Target, a DUF3127 domain-containing protein from Planctomycetia: MSDSTVSGQVLLIEPVRSFGQSGFRKRLVVIQQARGKTTNYVPLDFVGDACSSVDDLREGDVIRVTYRLSGRRWQRDETAEVRYFLSVEALSFDFVEDARPPARPSGGSERRASRNAQTADSPF

Starting minibinder, 65 residues: YDFKGYVENDDNRYSAFMYREGDKTTILVYYKDRFFPNTVNGVTDDTFDEEVMEVIEEVDYLDRQ

Modelled complex:
Amino acid sequence: MSDSTVSGQVLLIEPVRSFGQSGFRKRLVVIQQARGKTTNYVPLDFVGDACSSVDDLREGDVIRVTYRLSGRRWQRDETAEVRYFLSVEALSFDFVEDARPPARPSGGSERRASRNAQTADSPF
Amino acid sequence: YDFKGYVENDDNRYSAFMYREGDKTTILVYYKDRFFPNTVNGVTDDTFDEEVMEVIEEVDYLDRQ
């Protein structure tokens, strides 16, 4: 069985959020993919222990994410419309070798995340 | 307390109940013969479905551990 993967450039990294009394942690990361004239946005949920791996990410990183689809069927009562919810759970990721890191030389490390990713490093 | 609905997947059924205790709202999930209580602030009728989904995500994660 092959793994399910999706690749893209990190657009948004939200702070960790804790839910409930169990200390369950969740962190949203959105990657983007160019699709001709449009952009495709893929929200990824890092949950539990996976949240700490997000500390290695920064906006602009190009990553390949191994994921699991989590779909749920919901109905408020027997007469209500059935709704379906989908989340994409990030299990792990790898950095893509041709990633476009910020041009800032202060990184030094190929895999180091930097919270100061807004350095203007392109002609744009 | 209020009963607000249930969640169902192909193989299993979650039941979710919402009730208030003072300023807090508790979402209680029943799944595979177990109860998973989760207290959530600021739940409204408009946000209930989404809040339940987040509790269900927690339950699924714990079940996999």

The site lay mostly on the target's β-strands, where aromatic residues (Phe19, Phe24, Trp74, Phe85) mixed with basic ones (Arg17, Lys26, Arg72, Arg73, Arg76, Arg83). The binder paired its first strand with the target's Arg73 and Gln75 and laid an acidic helix across this surface. All structures and binding outcomes here were predicted by computation, and none was measured.

## Trial 1

The first replacements were aspartate 45 to alanine and tyrosine 61 to phenylalanine. The aspartate's backbone had hydrogen-bonded to target Arg76; the tyrosine had contacted target Phe24, Val47 and Gly48 and bonded to target Asp49. Predicted binding was weaker, with no reliable pose. Losing the tyrosine hydroxyl may have mattered, but neither replacement was tested alone.

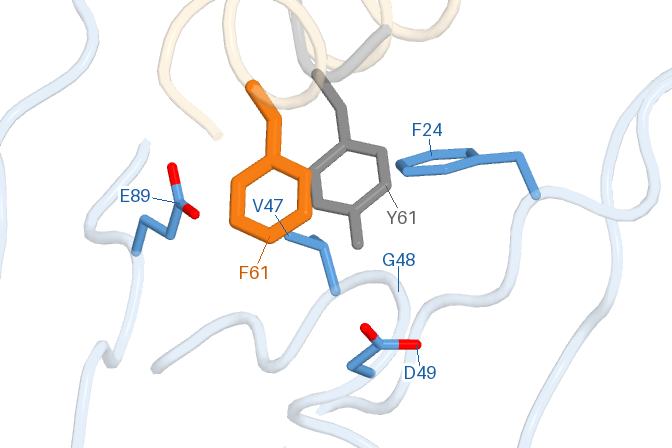
Tyrosine 61 to phenylalanine, superposed on the baseline pose near target Phe24, Val47 and Asp49 (old side chain gray, new orange, target blue). The close-ups each come from a single predicted structure, whose polar contacts are dashed; the discussion ignores those that don't recur across predictions.

## Trial 2

Glutamate 57 to serine removed a salt bridge with target Lys26 and a charge close to target Asp45. The variant outperformed the baseline in silico and replaced it. Serine packed on target Phe24, while binder Asn38 lost its bond to target Gly20. Relieving repulsion from Asp45 probably outweighed the lost bonds.

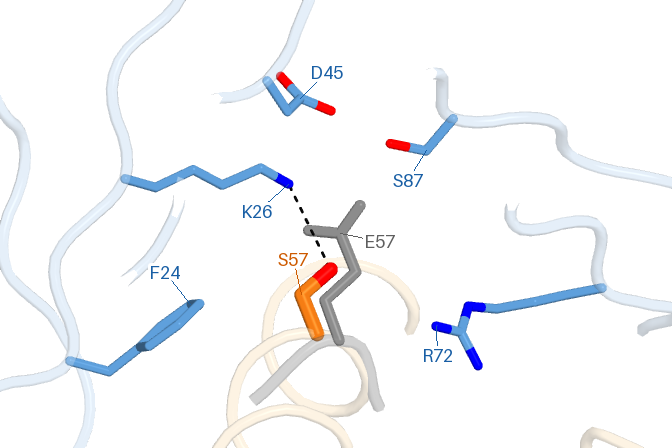
Glutamate 57 to serine, with target Phe24, Lys26 and Asp45.

## Trial 3

Asparagine 38 to proline altered a fourth-strand residue that only grazed target Phe19 and Gly20. Predicted binding was much weaker, and no dependable pose emerged. Proline, lacking a backbone NH, may have distorted the strand.

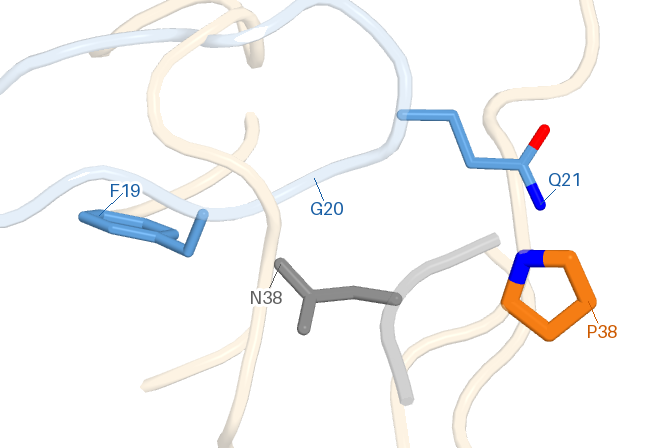
Asparagine 38 to proline, superposed on the baseline pose near target Phe19, Gly20 and Gln21.

## Trial 4

Next door, proline 37 to serine removed a ring resting on target Gln21. This was expected to hurt binding greatly, and placement became uncertain. The proline's rigidity may have held this stretch in shape.

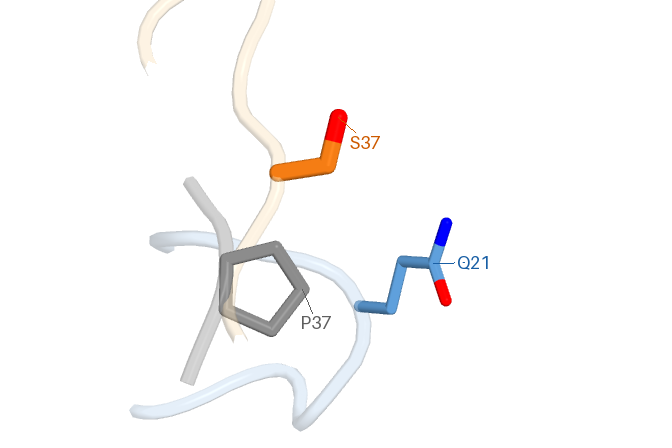
Proline 37 to serine, with target Gln21.

## Trial 5

Alanine 16 to valine enlarged a second-strand side chain touching target Trp74. Predicted binding was stronger, giving a new baseline. Valine kept that contact, plausibly covering the indole more fully while suiting the strand. Binder Phe3 and Lys4 gained contacts with target Asp77, and binder Asp60 bridged to target Arg68, although binder Asp45 released target Arg76.

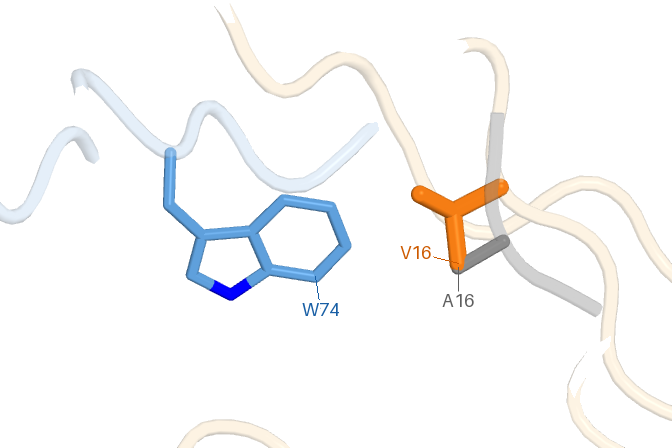
Alanine 16 to valine, with target Trp74.

## Trial 6

Phenylalanine 3 to isoleucine accompanied glutamate 58 to aspartate. The former had packed on target Asp77; the latter had bonded to target Ser22 and touched Phe24. The pair badly underperformed in silico. Isoleucine shifted to target Arg76, while aspartate touched target Phe19 and Phe24 but missed Ser22, perhaps being too short. Either could have been responsible.

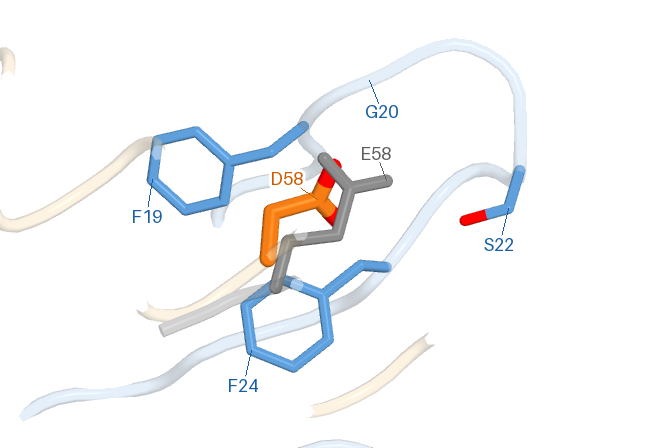
Glutamate 58 to aspartate, with target Phe19, Ser22 and Phe24.

## Trial 7

Phenylalanine 48 to aspartate and arginine 64 to proline altered the helix, where the old residues had respectively packed on target Trp74 and bridged to target Glu89 beside Arg68. Predicted binding was far weaker, without a credible pose. A charge beside the indole, or a proline disturbing the helix end, could explain this.

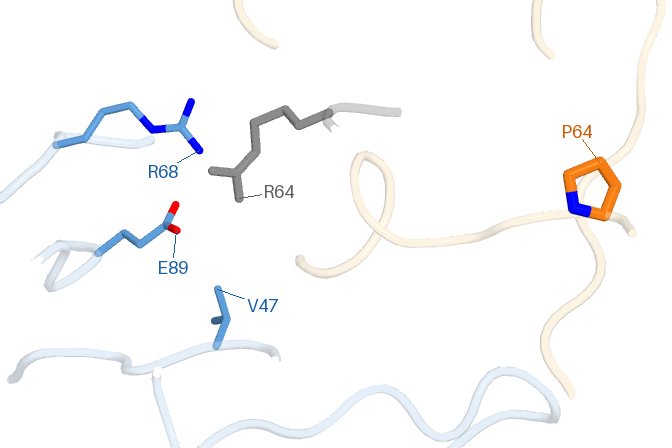
Arginine 64 to proline, superposed on the baseline pose near target Val47, Arg68 and Glu89.

## Trial 8

Isoleucine 56 to alanine trimmed a contact with target Arg72, and tyrosine 61 to glutamate removed the ring covering target Phe24, Val47 and Gly48. Together they were expected to hurt considerably. Alanine scarcely reached Arg72, and glutamate kept only Phe24 while approaching target Glu89. Lost packing and charge repulsion were both plausible causes.

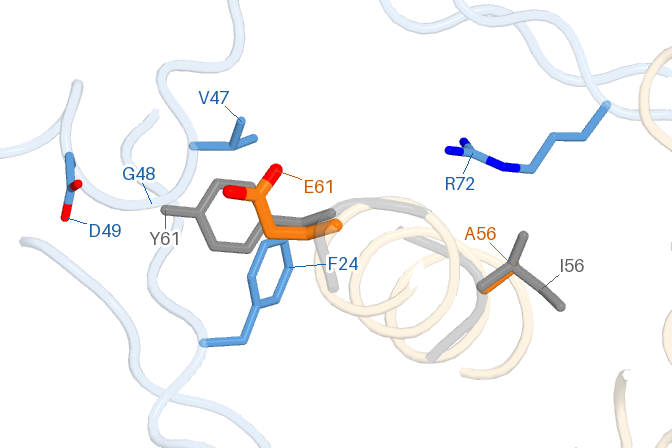
Tyrosine 61 to glutamate and isoleucine 56 to alanine, with target Phe24, Val47 and Arg72.

## Trial 9

Glutamate 54 to aspartate was paired with serine 57 to threonine. The glutamate had bridged to target Arg17 and Lys26 and touched Phe19; the serine had touched target Phe24. The pair was expected to help and was carried forward. Aspartate kept both bridges, and threonine retained Phe24 while bonding to target Arg72, as the backbone of binder Met53 now did too. Better anchoring of Arg72 may explain the gain, though neither replacement was isolated.

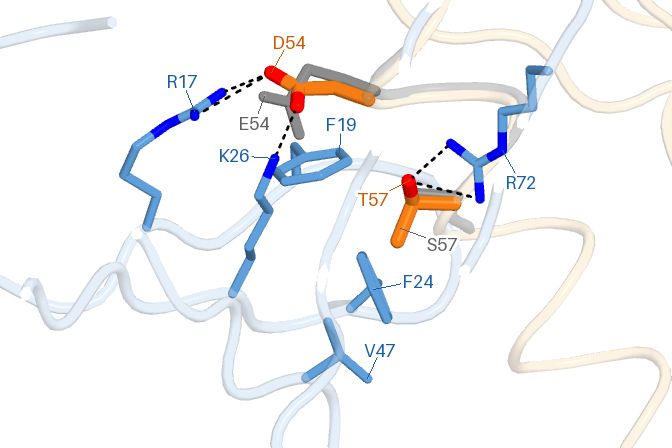
Glutamate 54 to aspartate and serine 57 to threonine, with target Arg17, Phe24, Lys26 and Arg72.

## Trial 10

The first strand received tyrosine 6 to valine and asparagine 9 to serine, at residues that had paired with target Gln75 and touched target Arg72, respectively. Predicted binding was essentially unchanged, so the baseline stayed. Both contacts survived, the first presumably because it used only backbone atoms. Serine also bonded to target Gly71, while binder Asp49 left target Phe85.

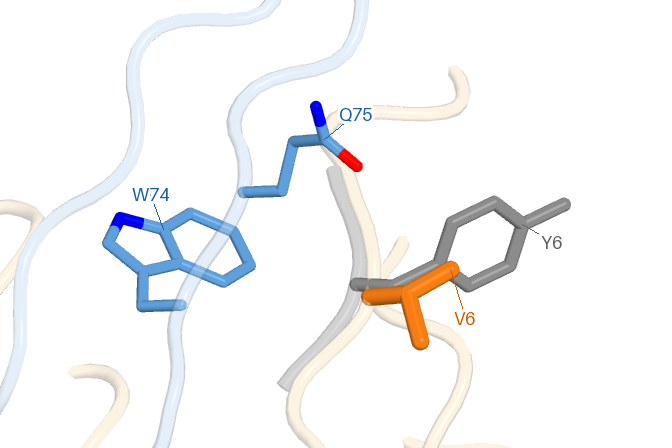
Tyrosine 6 to valine, with target Trp74 and Gln75.

## Trial 11

Aspartate 54 to glutamate lengthened the partner of target Arg17, Lys26 and Phe19, while leucine 62 to alanine shortened a residue against target Ser22. The variant underperformed in silico. Glutamate kept the salt bridges but traded packing on Phe19 for Lys26, and alanine made no lasting contact. Either loss may have contributed.

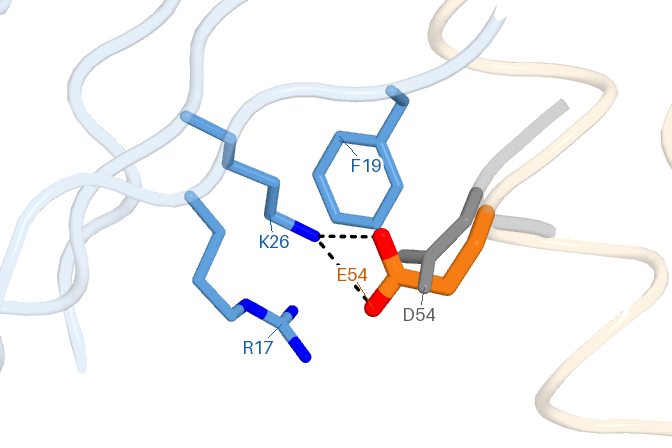
Aspartate 54 to glutamate, with target Arg17, Phe19 and Lys26.

## Trial 12

Glycine 5 to asparagine came with asparagine 38 to leucine. The glycine had skimmed the target from Trp74 to Asp77, and the asparagine target Phe19 and Gly20. Much weaker binding was predicted. Leucine packed on Phe19, but Asn5 made no stable contact, and binder Lys4 and Tyr6 lost their backbone pairing. A side chain at position 5 may have pushed the strands apart.

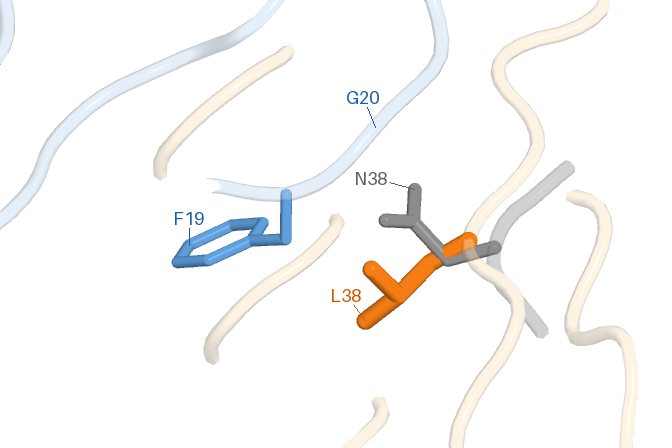
Asparagine 38 to leucine, with target Phe19 and Gly20.

## Trial 13

Tyrosine 6 to valine, at the residue paired with target Gln75, returned alongside tyrosine 30 to glutamate, a third-strand position without persistent target contact. This variant outperformed the baseline in silico and succeeded it. Valine preserved the pairing and glutamate stayed off the interface, so the contacts did not explain the gain.

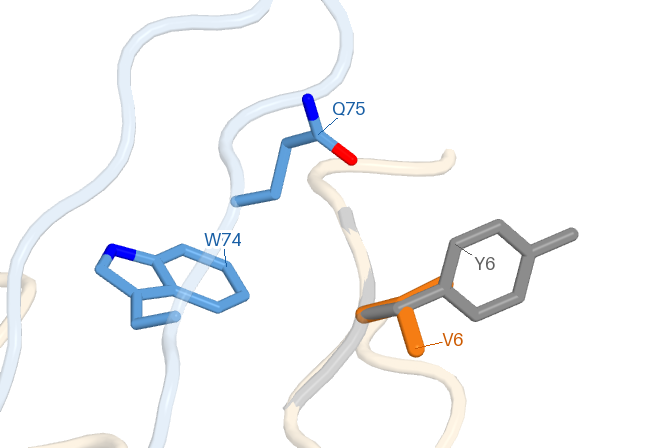
Tyrosine 6 to valine, with target Trp74 and Gln75.

## Trial 14

Aspartate 60 to glutamine neutralized a helix residue bridging to target Arg68 near Glu89. Predicted binding held about level, and the baseline was kept. Glutamine bonded to target Arg72 instead; this and reduced repulsion apparently offset the lost bridge.

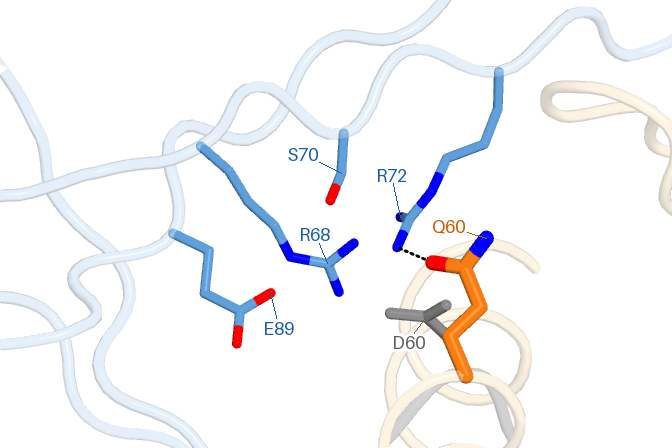
Aspartate 60 to glutamine, with target Arg68, Arg72 and Glu89.

## Trial 15

Phenylalanine 3 to valine and glycine 5 to aspartate changed residues that had respectively packed on target Asp77 and brushed the adjoining strand. They were expected to hurt severely. Neither new residue held a contact, and binder Lys4 and Val6 came unpaired, although binder Asp45 regained target Arg76. This echoed trial 12, again suggesting little room at position 5.

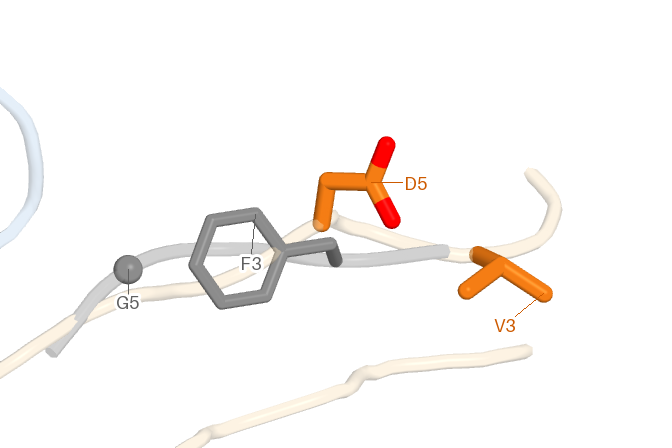
Glycine 5 to aspartate and phenylalanine 3 to valine, with the old binder superposed on the new pose.

## Trial 16

Phenylalanine 3 to asparagine and tyrosine 61 to asparagine removed rings lying on target Asp77 and on target Phe24, Val47 and Gly48, respectively. The variant fell far short of the baseline in silico. Asn3 hardly reached Asp77, and Asn61 kept only Phe24, losing the bonds to target Asp49. Both side chains were probably too small, though their effects were not separated.

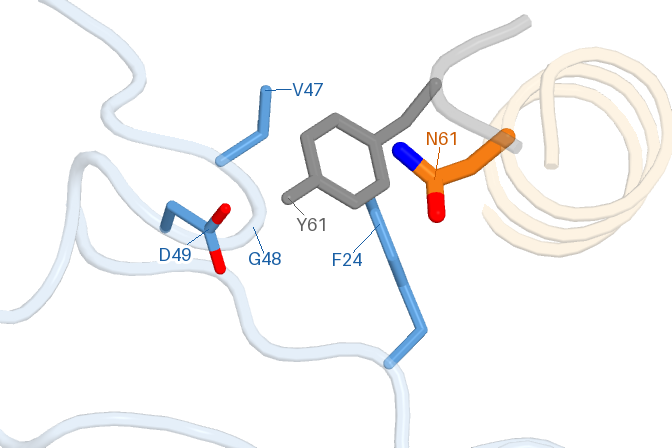
Tyrosine 61 to asparagine, with target Phe24, Val47, Gly48 and Asp49.

## Final design

The best design came from trial 13: YDFKGVVENDDNRYSVFMYREGDKTTILVEYKDRFFPNTVNGVTDDTFDEEVMDVITEVDYLDRQ

It carried Val6, Val16, Glu30, Asp54 and Thr57, had a confidently modelled interface, and far outperformed the start in silico.

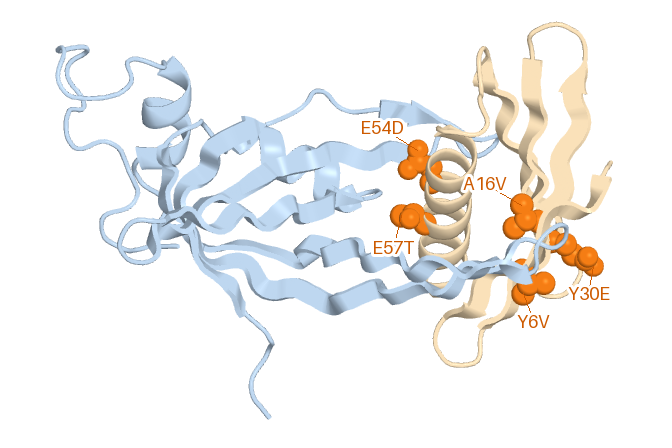
The final complex, with the target pale blue, the binder pale orange and side chains differing from the start as orange spheres.

The predictions favored backbone pairing through binder positions 4, 6 and 8, with glycine at 5, and nonpolar cover of target Trp74 by binder Val7, Val16, Phe48 and Met53. On the helix, they favored acids at 49 and 54 facing the target's basic residues, a small neutral hydroxyl side chain at 57, and tyrosine at 61 for both packing and hydrogen bonding. Position 60 tolerated glutamine.

They disfavored glutamate at 57, losing Pro37 and introducing proline at 38. Replacing binder Phe3, Gly5, Phe48 or Tyr61 also consistently accompanied weaker predicted binding, although each was changed only alongside another residue.